The starting design is a 93-residue minibinder that sits against a predicted GIY-YIG superfamily endonuclease from Gammaproteobacteria. All structures and effects on binding here are computed, not measured: they reflect how a structure prediction model judges the interface.

Target sequence: MLSPWFVYMVRTRQDTLYTGVTTDVDRRFSEHCQGGSKSARYLRGKAPLTLAWHQVVASKQQAMQLEYRVKRLPRRTKDKLVLGLLHLGDLFPEINLDSQVLEMGKSVE

Starting binder sequence: MLIDLKDLEAVRKGKRKRKARRNFKRFLRNLKKGKPVTLVKRTENGNIVALGFIKFDKKKRLVLYNWEKKYETKKKGFTPKEILEFIFEVLSQ

Computed backbone of the complex, before any changes:
């Protein structure tokens, strides 16, 4: 079946937040940490890195929409997402997160 | 690939945790392919903190980067036990 999509945030040593999308968060984060040609230019030289937040989403299109919107959020709002004090559904109710996709992520708890 | 330090420690201490042993076998497989593996720890709030990464270099020497220093061995070929000892020796400094 189709691979899930994720929106994620990486924190740098300088305490900045980078937003990206991927089908495999562990692979993508590892690529960023290694700093080679597969690492995002913004993140190079800014280790140590922390994977501060990620969220499964319903489609590639939705991931790209959320990446655009999440990266433009005020830092205080991004911090609330990281801490679990705010969820994407609270910020963007018009973006319909599939409840079945959310149930898959929930089962990890 | 990421590998959680908790899984490595469980294997090192001989604990019979099925998940940790499976993850360790996958870790060894990736190292044998010449792929670097990122060493991490997971916080209770779900964050993943990268501690560094480890690989075999072109000469089959074990190399670990912890963001400040490069640590490498002088010998080639390592048993699983020797790999674990190297990781924890470096990370305990």
């Amino acid at each position: 079946m189709l691979s899930p999509w994720f929106v994620y945030m990486v924190r740098t040593r300088q305490d900045t937040l980078y937003t990206g999308v991927t089908t495999d968060v562990d692979r993508r984060f590892s690529e960023h940490c290694q700093g080679g040609s597969k690492s995002a230019r913004y993140l190079r030289g800014k280790a140590p890195l922390t994977l501060a937040w990620h969220q499964v989403v319903a489609s590639k299109q939705q991931a790209m929409q959320l990446e655009y919107r999440v990266k433009r959020l005020p830092r205080r709002t991004k911090d609330k997402l990281v801490l679990g004090l705010l969820h994407l559904g609270d910020l963007f109710p018009e973006i319909n997160l599939d409840s079945q996709v959310l149930e898959m992520g929930k089962s990890v708890e | 690939m990421l590998i959680d330090l908790k899984d490595l420690e469980a294997v090192r201490k001989g604990k019979r945790k099925r998940k940790a042993r499976r993850n360790f076998k996958r870790f060894l497989r990736n190292l044998k392919k010449g792929k670097p593996v990122t060493l991490v720890k997971r916080t209770e709030n779900g964050n993943i903190v990268a501690l560094g990464f480890i690989k075999f270099d072109k000469k089959k020497r074990l190399v670990l980067y912890n963001w400040e220093k490069k640590y490498e061995t002088k010998k080639k070929g390592f048993t699983p036990k020797e790999i674990l000892e190297f990781i924890f020796e470096v990370l305990s400094q």

The binder covers neighbouring patches of the target. One is a helix, where binder Leu2 rests against Asp26, Phe29 and Ser30. Binder Thr38 and the backbone of Met1 both hydrogen-bond to target Ser30, while binder Pro36 and Phe53 lean on target Gln34.

The other patch is a loop running into a strand. The binder's third strand lies alongside it, with backbone hydrogen bonds from Ile48 to target Leu51 and from Ala50 to target Leu49. Binder Asn47 touches target Ala52, and binder Trp67 spans helix and loop.

## Round 1: T38Q and W67M

T38Q lengthens the binder residue that bonds to target Ser30 and touches Cys33. W67M puts a flexible chain in place of the ring lying on target Cys33, Ala47 and Pro48.

Predicted binding is weaker, so the starting sequence remains the working design. The model cannot place the variant reliably, which leaves no new contacts to read. Glutamine may overshoot Ser30, but either mutation could be responsible.

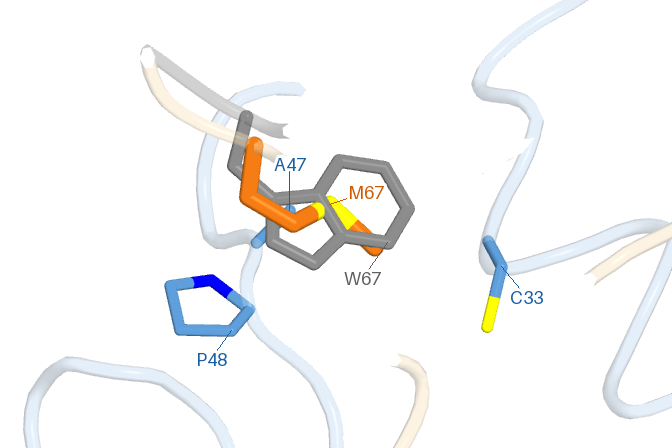
W67M is overlaid on the earlier pose near target Cys33, Ala47 and Pro48, with the old side chain gray, the new one orange and target residues blue. Dashes in these pictures mark polar contacts in a single prediction; the text goes by what most predictions agree on, which may be fewer bonds.

## Round 2: L2Y and G46Y

Tyrosine replaces both binder Leu2, which meets target Asp26, Phe29 and Ser30, and binder Gly46, which has no consistent partner.

By the model, this variant is less likely to bind, and it is dropped. Its position on the target is uncertain. A rigid ring may fit the helix less well than leucine does, although this pair alone cannot show that.

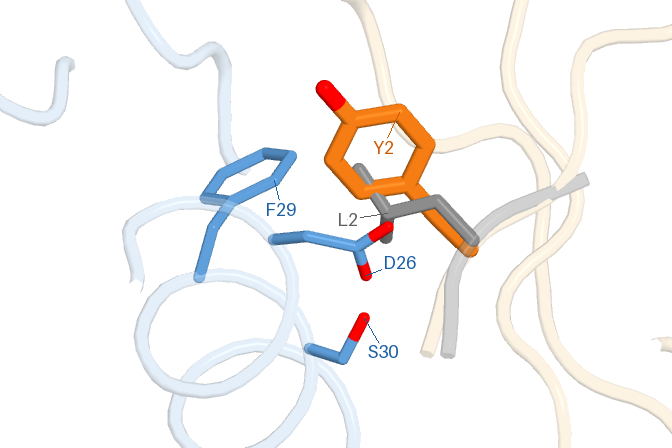
L2Y is shown with target Asp26, Phe29 and Ser30.

## Round 3: K41D, A50E and W67Y

K41D reverses a binder charge that makes no lasting target contact. A50E adds an acid where alanine nestles against target Phe29 and Cys33, and W67Y shrinks the ring beside target Cys33, Ala47 and Pro48.

The combination weakens predicted binding and is not kept. No dependable arrangement emerges. A50E is a plausible cause, since a carboxylate is costly to bury against nonpolar side chains, but it is not tested alone.

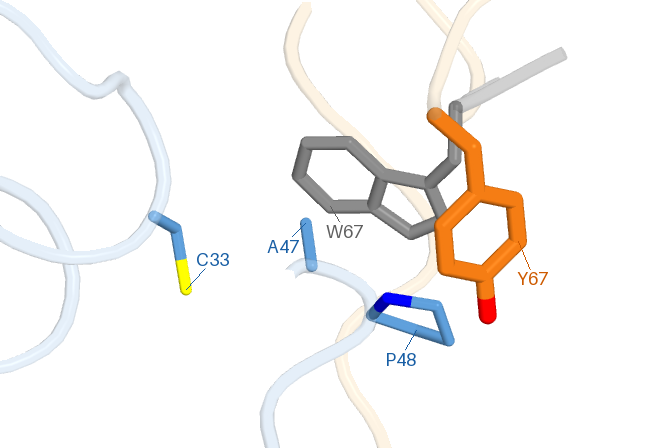
W67Y is superimposed on the earlier pose beside target Cys33, Ala47 and Pro48.

## Round 4: M1H and T38S

Both mutations affect partners of target Ser30. Binder Met1 bonds to it through the backbone, while Thr38 bonds to it and also lies against target Cys33.

The model rates the pair less likely to bind, and the working design stands. The modelled complex is too uncertain to inspect. Serine keeps threonine's hydroxyl but lacks its methyl group, so lost packing is one possibility; the histidine is another.

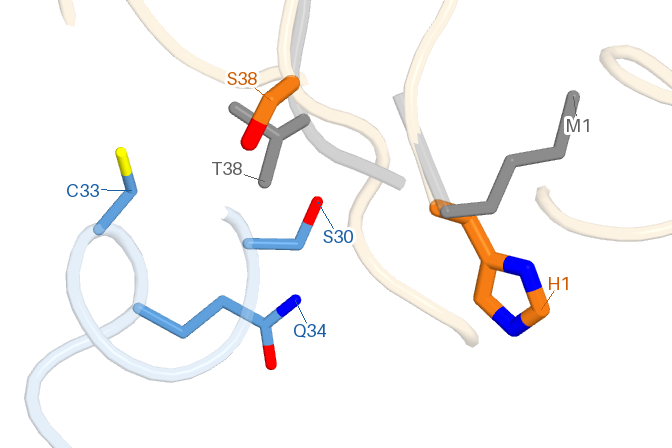
T38S and M1H appear with target Ser30, Cys33 and Gln34.

## Round 5: F53Y and W67D

F53Y adds a hydroxyl to the binder ring resting on target Gln34. W67D exchanges the tryptophan over target Cys33, Ala47 and Pro48 for a small acid.

Predicted binding is stronger, and both mutations enter the working design. Tyr53 stays on Gln34, Asp67 only grazes Pro48, and binder Val49 gains contact with target Thr50. Removing the bulky ring may let the strands settle together, though the tyrosine could also account for the gain. A large side chain at an interface is not necessarily indispensable.

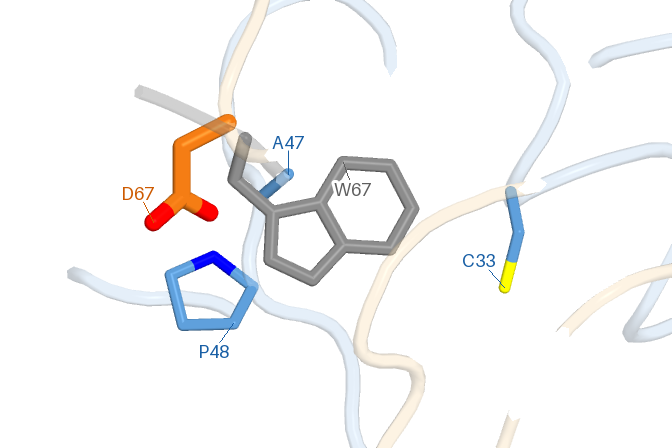
W67D is shown near target Cys33, Ala47 and Pro48.

## Round 6: G46Y

G46Y now comes alone, adding a ring to the binder's third strand where glycine has no regular contact with the target.

Predicted binding is about the same, and Gly46 stays. The tyrosine merely brushes target Leu51, apparently too lightly to matter. This points toward L2Y as the trouble in round 2, although the surrounding design has changed since then.

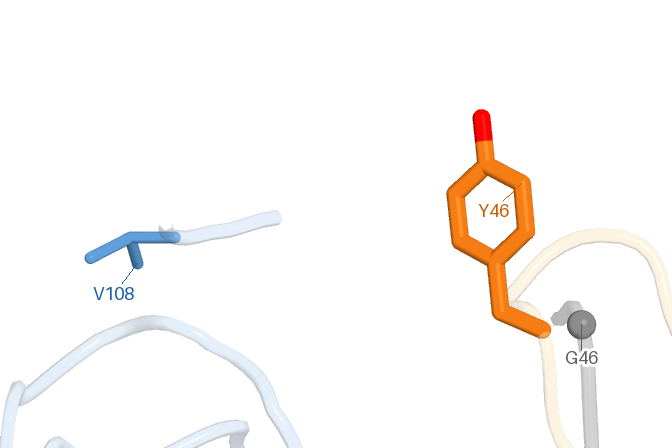
G46Y is drawn with target Val108.

## Round 7: V49I

Binder Val49, which lies against target Thr50, grows by one carbon to isoleucine.

The model finds binding about as likely as before, so the working design keeps valine. Binder Ile49 makes only glancing contact with target Leu49 and Thr50. Both side chains are beta-branched and suit a strand, which may explain the tolerance.

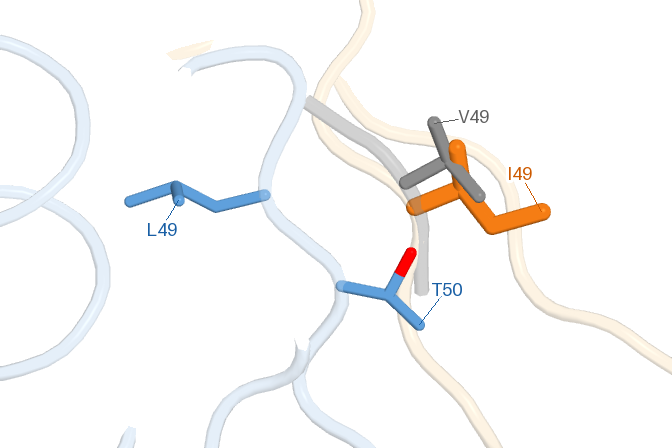
Binder mutation V49I appears beside target Leu49 and Thr50.

## Round 8: G46M

Binder Gly46, still without a stable partner, becomes a long, flexible methionine.

Little changes in predicted binding, and the mutation is left behind. Methionine finds no lasting contact either. Together with the tyrosine result, this suggests that the position has room for a side chain but little for it to grip.

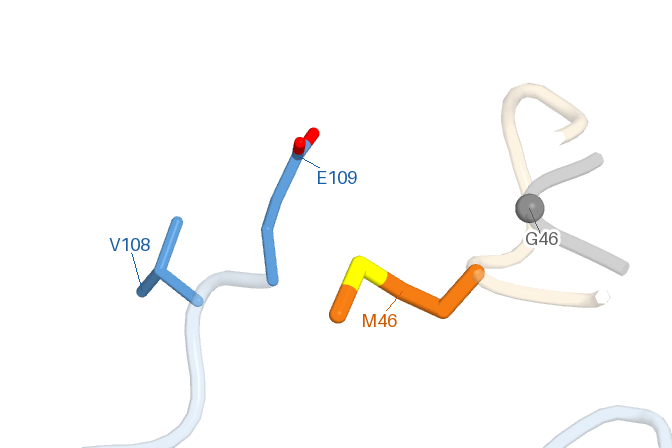
G46M is shown with target Val108 and Glu109.

## Round 9: L2R, T38S and I48P

L2R puts a charge where leucine meets target Asp26, Phe29 and Ser30. T38S trims the threonine that touches target Cys33 and, in this working design, bonds to Ser30 and Gln34. I48P replaces the binder residue that pairs with target Leu51 and rests against it.

Predicted binding is far weaker, and all three are discarded. The model offers no trustworthy placement. Proline lacks the backbone NH used in strand pairing, making it a natural suspect, but the other mutations also alter interface residues.

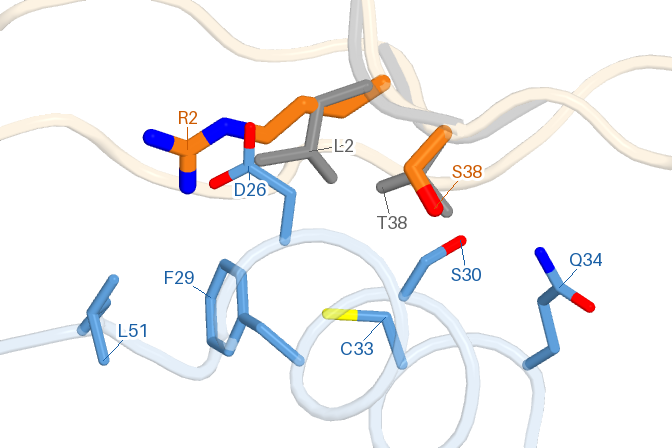
L2R and T38S are overlaid on the earlier pose with target Asp26, Phe29, Ser30, Cys33, Gln34 and Leu51.

## Round 10: N47H, D67S and E68M

Binder Asn47, now lying against target Thr50, becomes histidine. D67S and E68M remove binder loop acids that skim target Pro48 and Gly45, respectively.

This variant is less likely to bind, by the model, and is set aside. It has no well-defined position on the target, so contacts cannot explain the loss or assign it to one mutation.

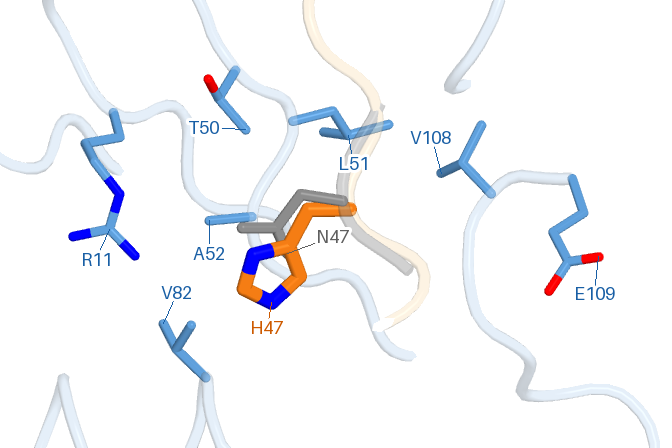
N47H is shown among target residues including Arg11, Thr50, Leu51 and Ala52.

## Round 11: L2F

L2F keeps binder position 2 hydrophobic but makes it aromatic, at the spot where leucine meets target Asp26, Phe29 and Ser30.

This single mutation makes predicted binding much weaker, so Leu2 stays. The model no longer settles on a complex. The likely issue is shape: a broad, flat ring may not fit where branched leucine does. That reading also suits the losses in the variants carrying tyrosine or arginine here, both larger than leucine.

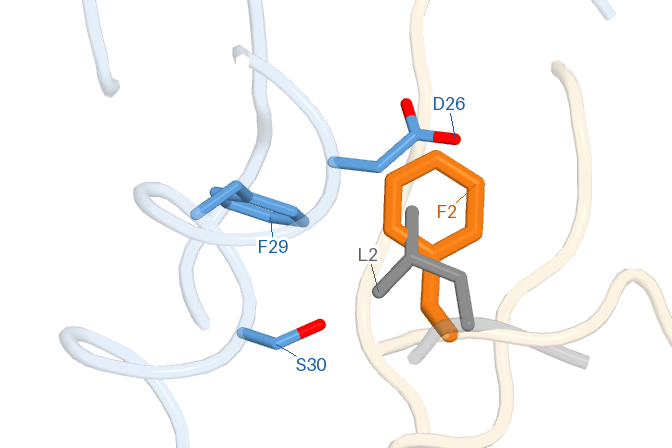
L2F appears with target Asp26, Phe29 and Ser30.

## Round 12: N47Q

Binder Asn47, in contact with target Thr50, becomes glutamine, which carries the same amide one methylene farther out.

The design is far more likely to bind, by the model, and N47Q joins the working design. Gln47 hydrogen-bonds to target Arg11 and lies against Ala52. The extra reach probably lets its amide oxygen accept a bond from the arginine. Asparagine may be too short for this, and the histidine of round 10 may lack the right geometry.

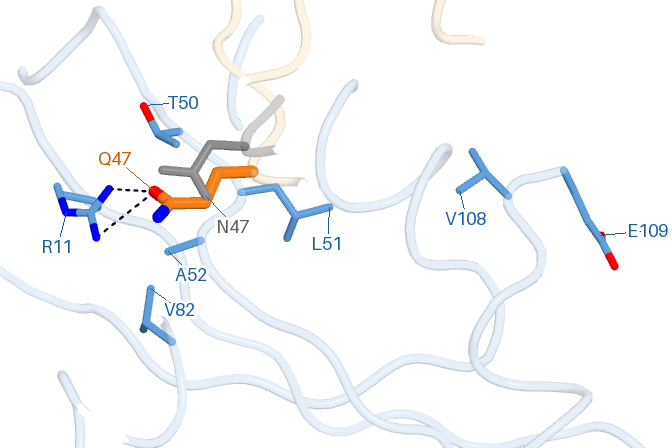
N47Q is shown among target residues including Arg11, Thr50, Leu51 and Ala52.

## Round 13: R21E, P36A and N66R

P36A replaces the binder loop proline that leans on target Gln34. R21E, in the binder's second helix, and N66R, in its fourth strand, alter charges at positions with no sustained target contact.

Predicted binding strengthens, and all three are carried forward. Ala36 makes a backbone hydrogen bond to Gln34, while Glu21 and Arg66 still find no steady partner. Replacing proline frees a backbone NH and relaxes the loop, which could explain the gain, though indirect effects of the other mutations remain possible.

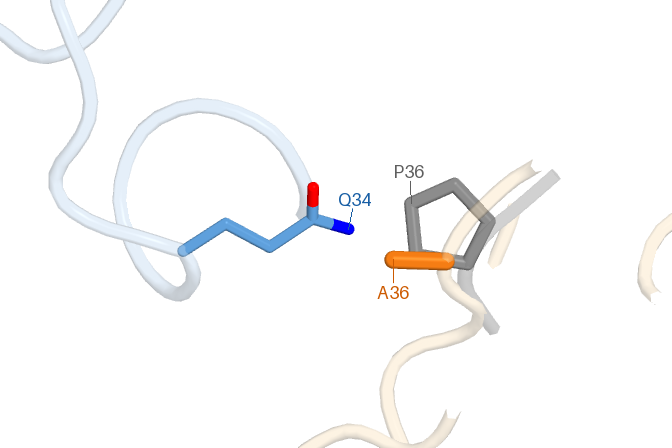
P36A is drawn beside target Gln34.

## Round 14: T38N, Y53W and T73S

T38N puts an amide in place of the threonine on target Ser30 and Cys33. Y53W enlarges a binder ring that now touches target Cys33 and Gln34 and bonds to the latter's backbone. Binder Thr73, changed to serine, has no regular partner.

The result is weaker predicted binding, and none is adopted. Asn38 still bonds to Ser30, but both it and Trp53 lose Cys33. Trp53 touches Gln34 without bonding to its backbone, and binder Met1 loses its bond to Ser30. The looser fit along the helix probably explains the decline.

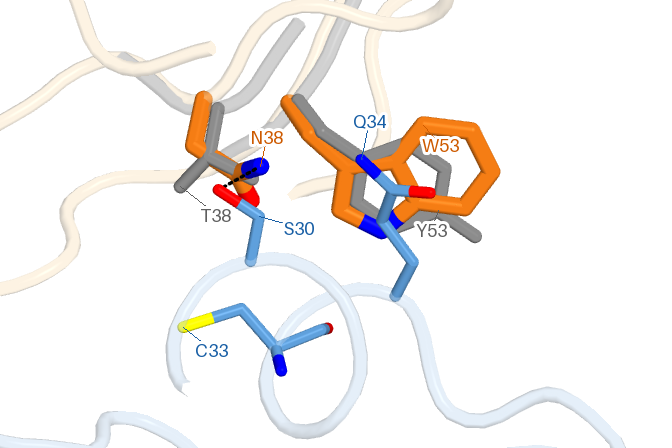
T38N and Y53W appear with target Ser30, Cys33 and Gln34.

## Round 15: R42M, N45Q and A50K

Binder Arg42 has no persistent contact, and Asn45 just reaches target Leu83; they become methionine and glutamine. A50K installs a long, positive side chain where alanine fits against target Phe29 and Cys33 and pairs with Leu49.

Binding becomes much less likely by the model, and the working design is unchanged. No reliable complex is predicted. Variants with either charge at binder position 50 have now lost ground, suggesting a tight, nonpolar space, although both carried other mutations.

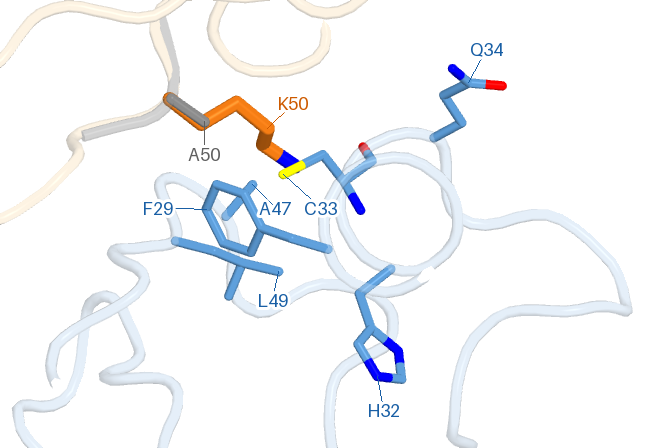
A50K is superimposed on the earlier pose with target Phe29, His32, Cys33, Gln34, Ala47 and Leu49.

## Round 16: T38E

Binder Thr38, bonded to target Ser30 and nestled against Ser30 and Cys33, becomes glutamate.

Predicted binding weakens sharply, so threonine is retained. Glu38 touches Cys33 but loses Ser30. The effect spreads: binder Met1 loses its bond to Ser30, and binder Ala50 and Tyr53 both come away from Cys33. A longer, charged side chain seems to push the binder off the helix. Since the serine variants also fared worse, a small hydroxyl-bearing residue may not be enough without threonine's methyl group.

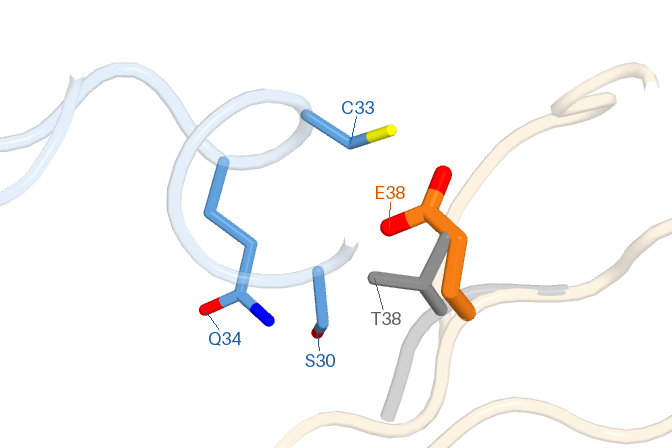
T38E is shown with target Ser30, Cys33 and Gln34.

## Round 17: Q47A, I48T and V49T

Q47A removes the binder side chain that bonds to target Arg11 and touches Ala52. Threonine replaces both binder Ile48, which pairs with and rests on target Leu51, and binder Val49, now only brushing target Leu49 and Thr50.

The model judges this variant far less likely to bind, and it is dropped. Ala47 loses Arg11 and Ala52, merely skimming target Thr50 and Leu51. Thr48 keeps the backbone pairing but not the packing, and binder Tyr53 slips off target Cys33. A new hydrogen bond from binder Thr49 to target Thr50 does not compensate. Strand pairing apparently needs side-chain support, though the loss cannot be divided among the mutations.

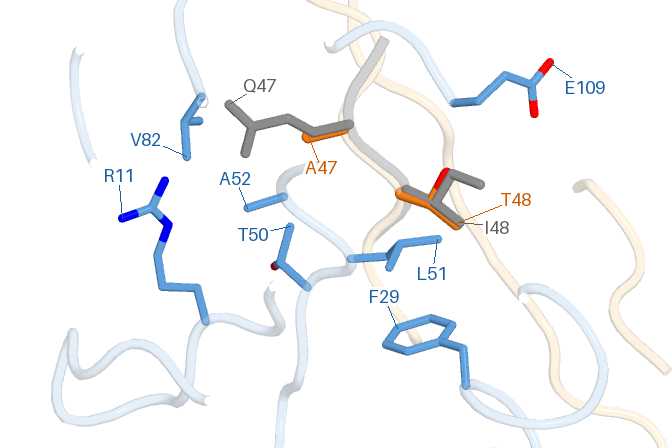
I48T and Q47A appear with target residues including Arg11, Phe29, Thr50, Leu51 and Ala52.

## The final design

The best design overall is the working design from round 13, carrying R21E, P36A, N47Q, F53Y, N66R and W67D. Its predicted binding is far stronger than that of the starting design, and the model is confident in its interface.

Final binder sequence: MLIDLKDLEAVRKGKRKRKAERNFKRFLRNLKKGKAVTLVKRTENGQIVALGYIKFDKKKRLVLYRDEKKYETKKKGFTPKEILEFIFEVLSQ

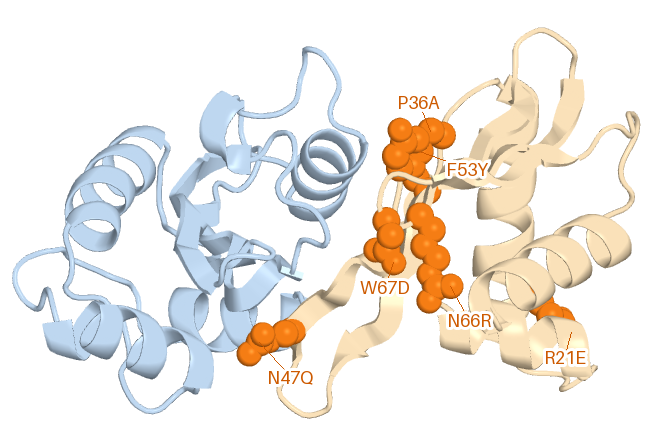
The whole final complex shows the target in pale blue and the binder in pale orange, with side chains that differ from the start as orange spheres.

## What this target wants from a binder

Along the target helix, the predictions favor a close fit. They prefer leucine at binder position 2 against target Asp26, Phe29 and Ser30, and threonine at 38 to bond with Ser30 while touching Cys33. A small, nonpolar residue appears to suit binder position 50, facing target Phe29 and Cys33. Binder Tyr53 and the backbone of Ala36 hydrogen-bond to target Gln34, although neither mutation is tested alone, and the binder's first residue lends its backbone to Ser30.

Along the target strand and loop, the predictions favor backbone pairing from binder positions 48 and 50 to target Leu51 and Leu49, probably helped by a hydrophobic side chain such as Ile48. Glutamine at binder position 47, long enough to reach target Arg11, gives the clearest modelled gain from a single mutation.

The firmest predicted warnings are against phenylalanine at binder position 2 and glutamate at 38. Combined mutations also argue, less directly, against other replacements at those positions, charge at 50, proline or threonine at 48, alanine at 47 and tryptophan at 53. Extra bulk at 46 or 49 brings no predicted benefit, and position 67 does not need a large aromatic ring.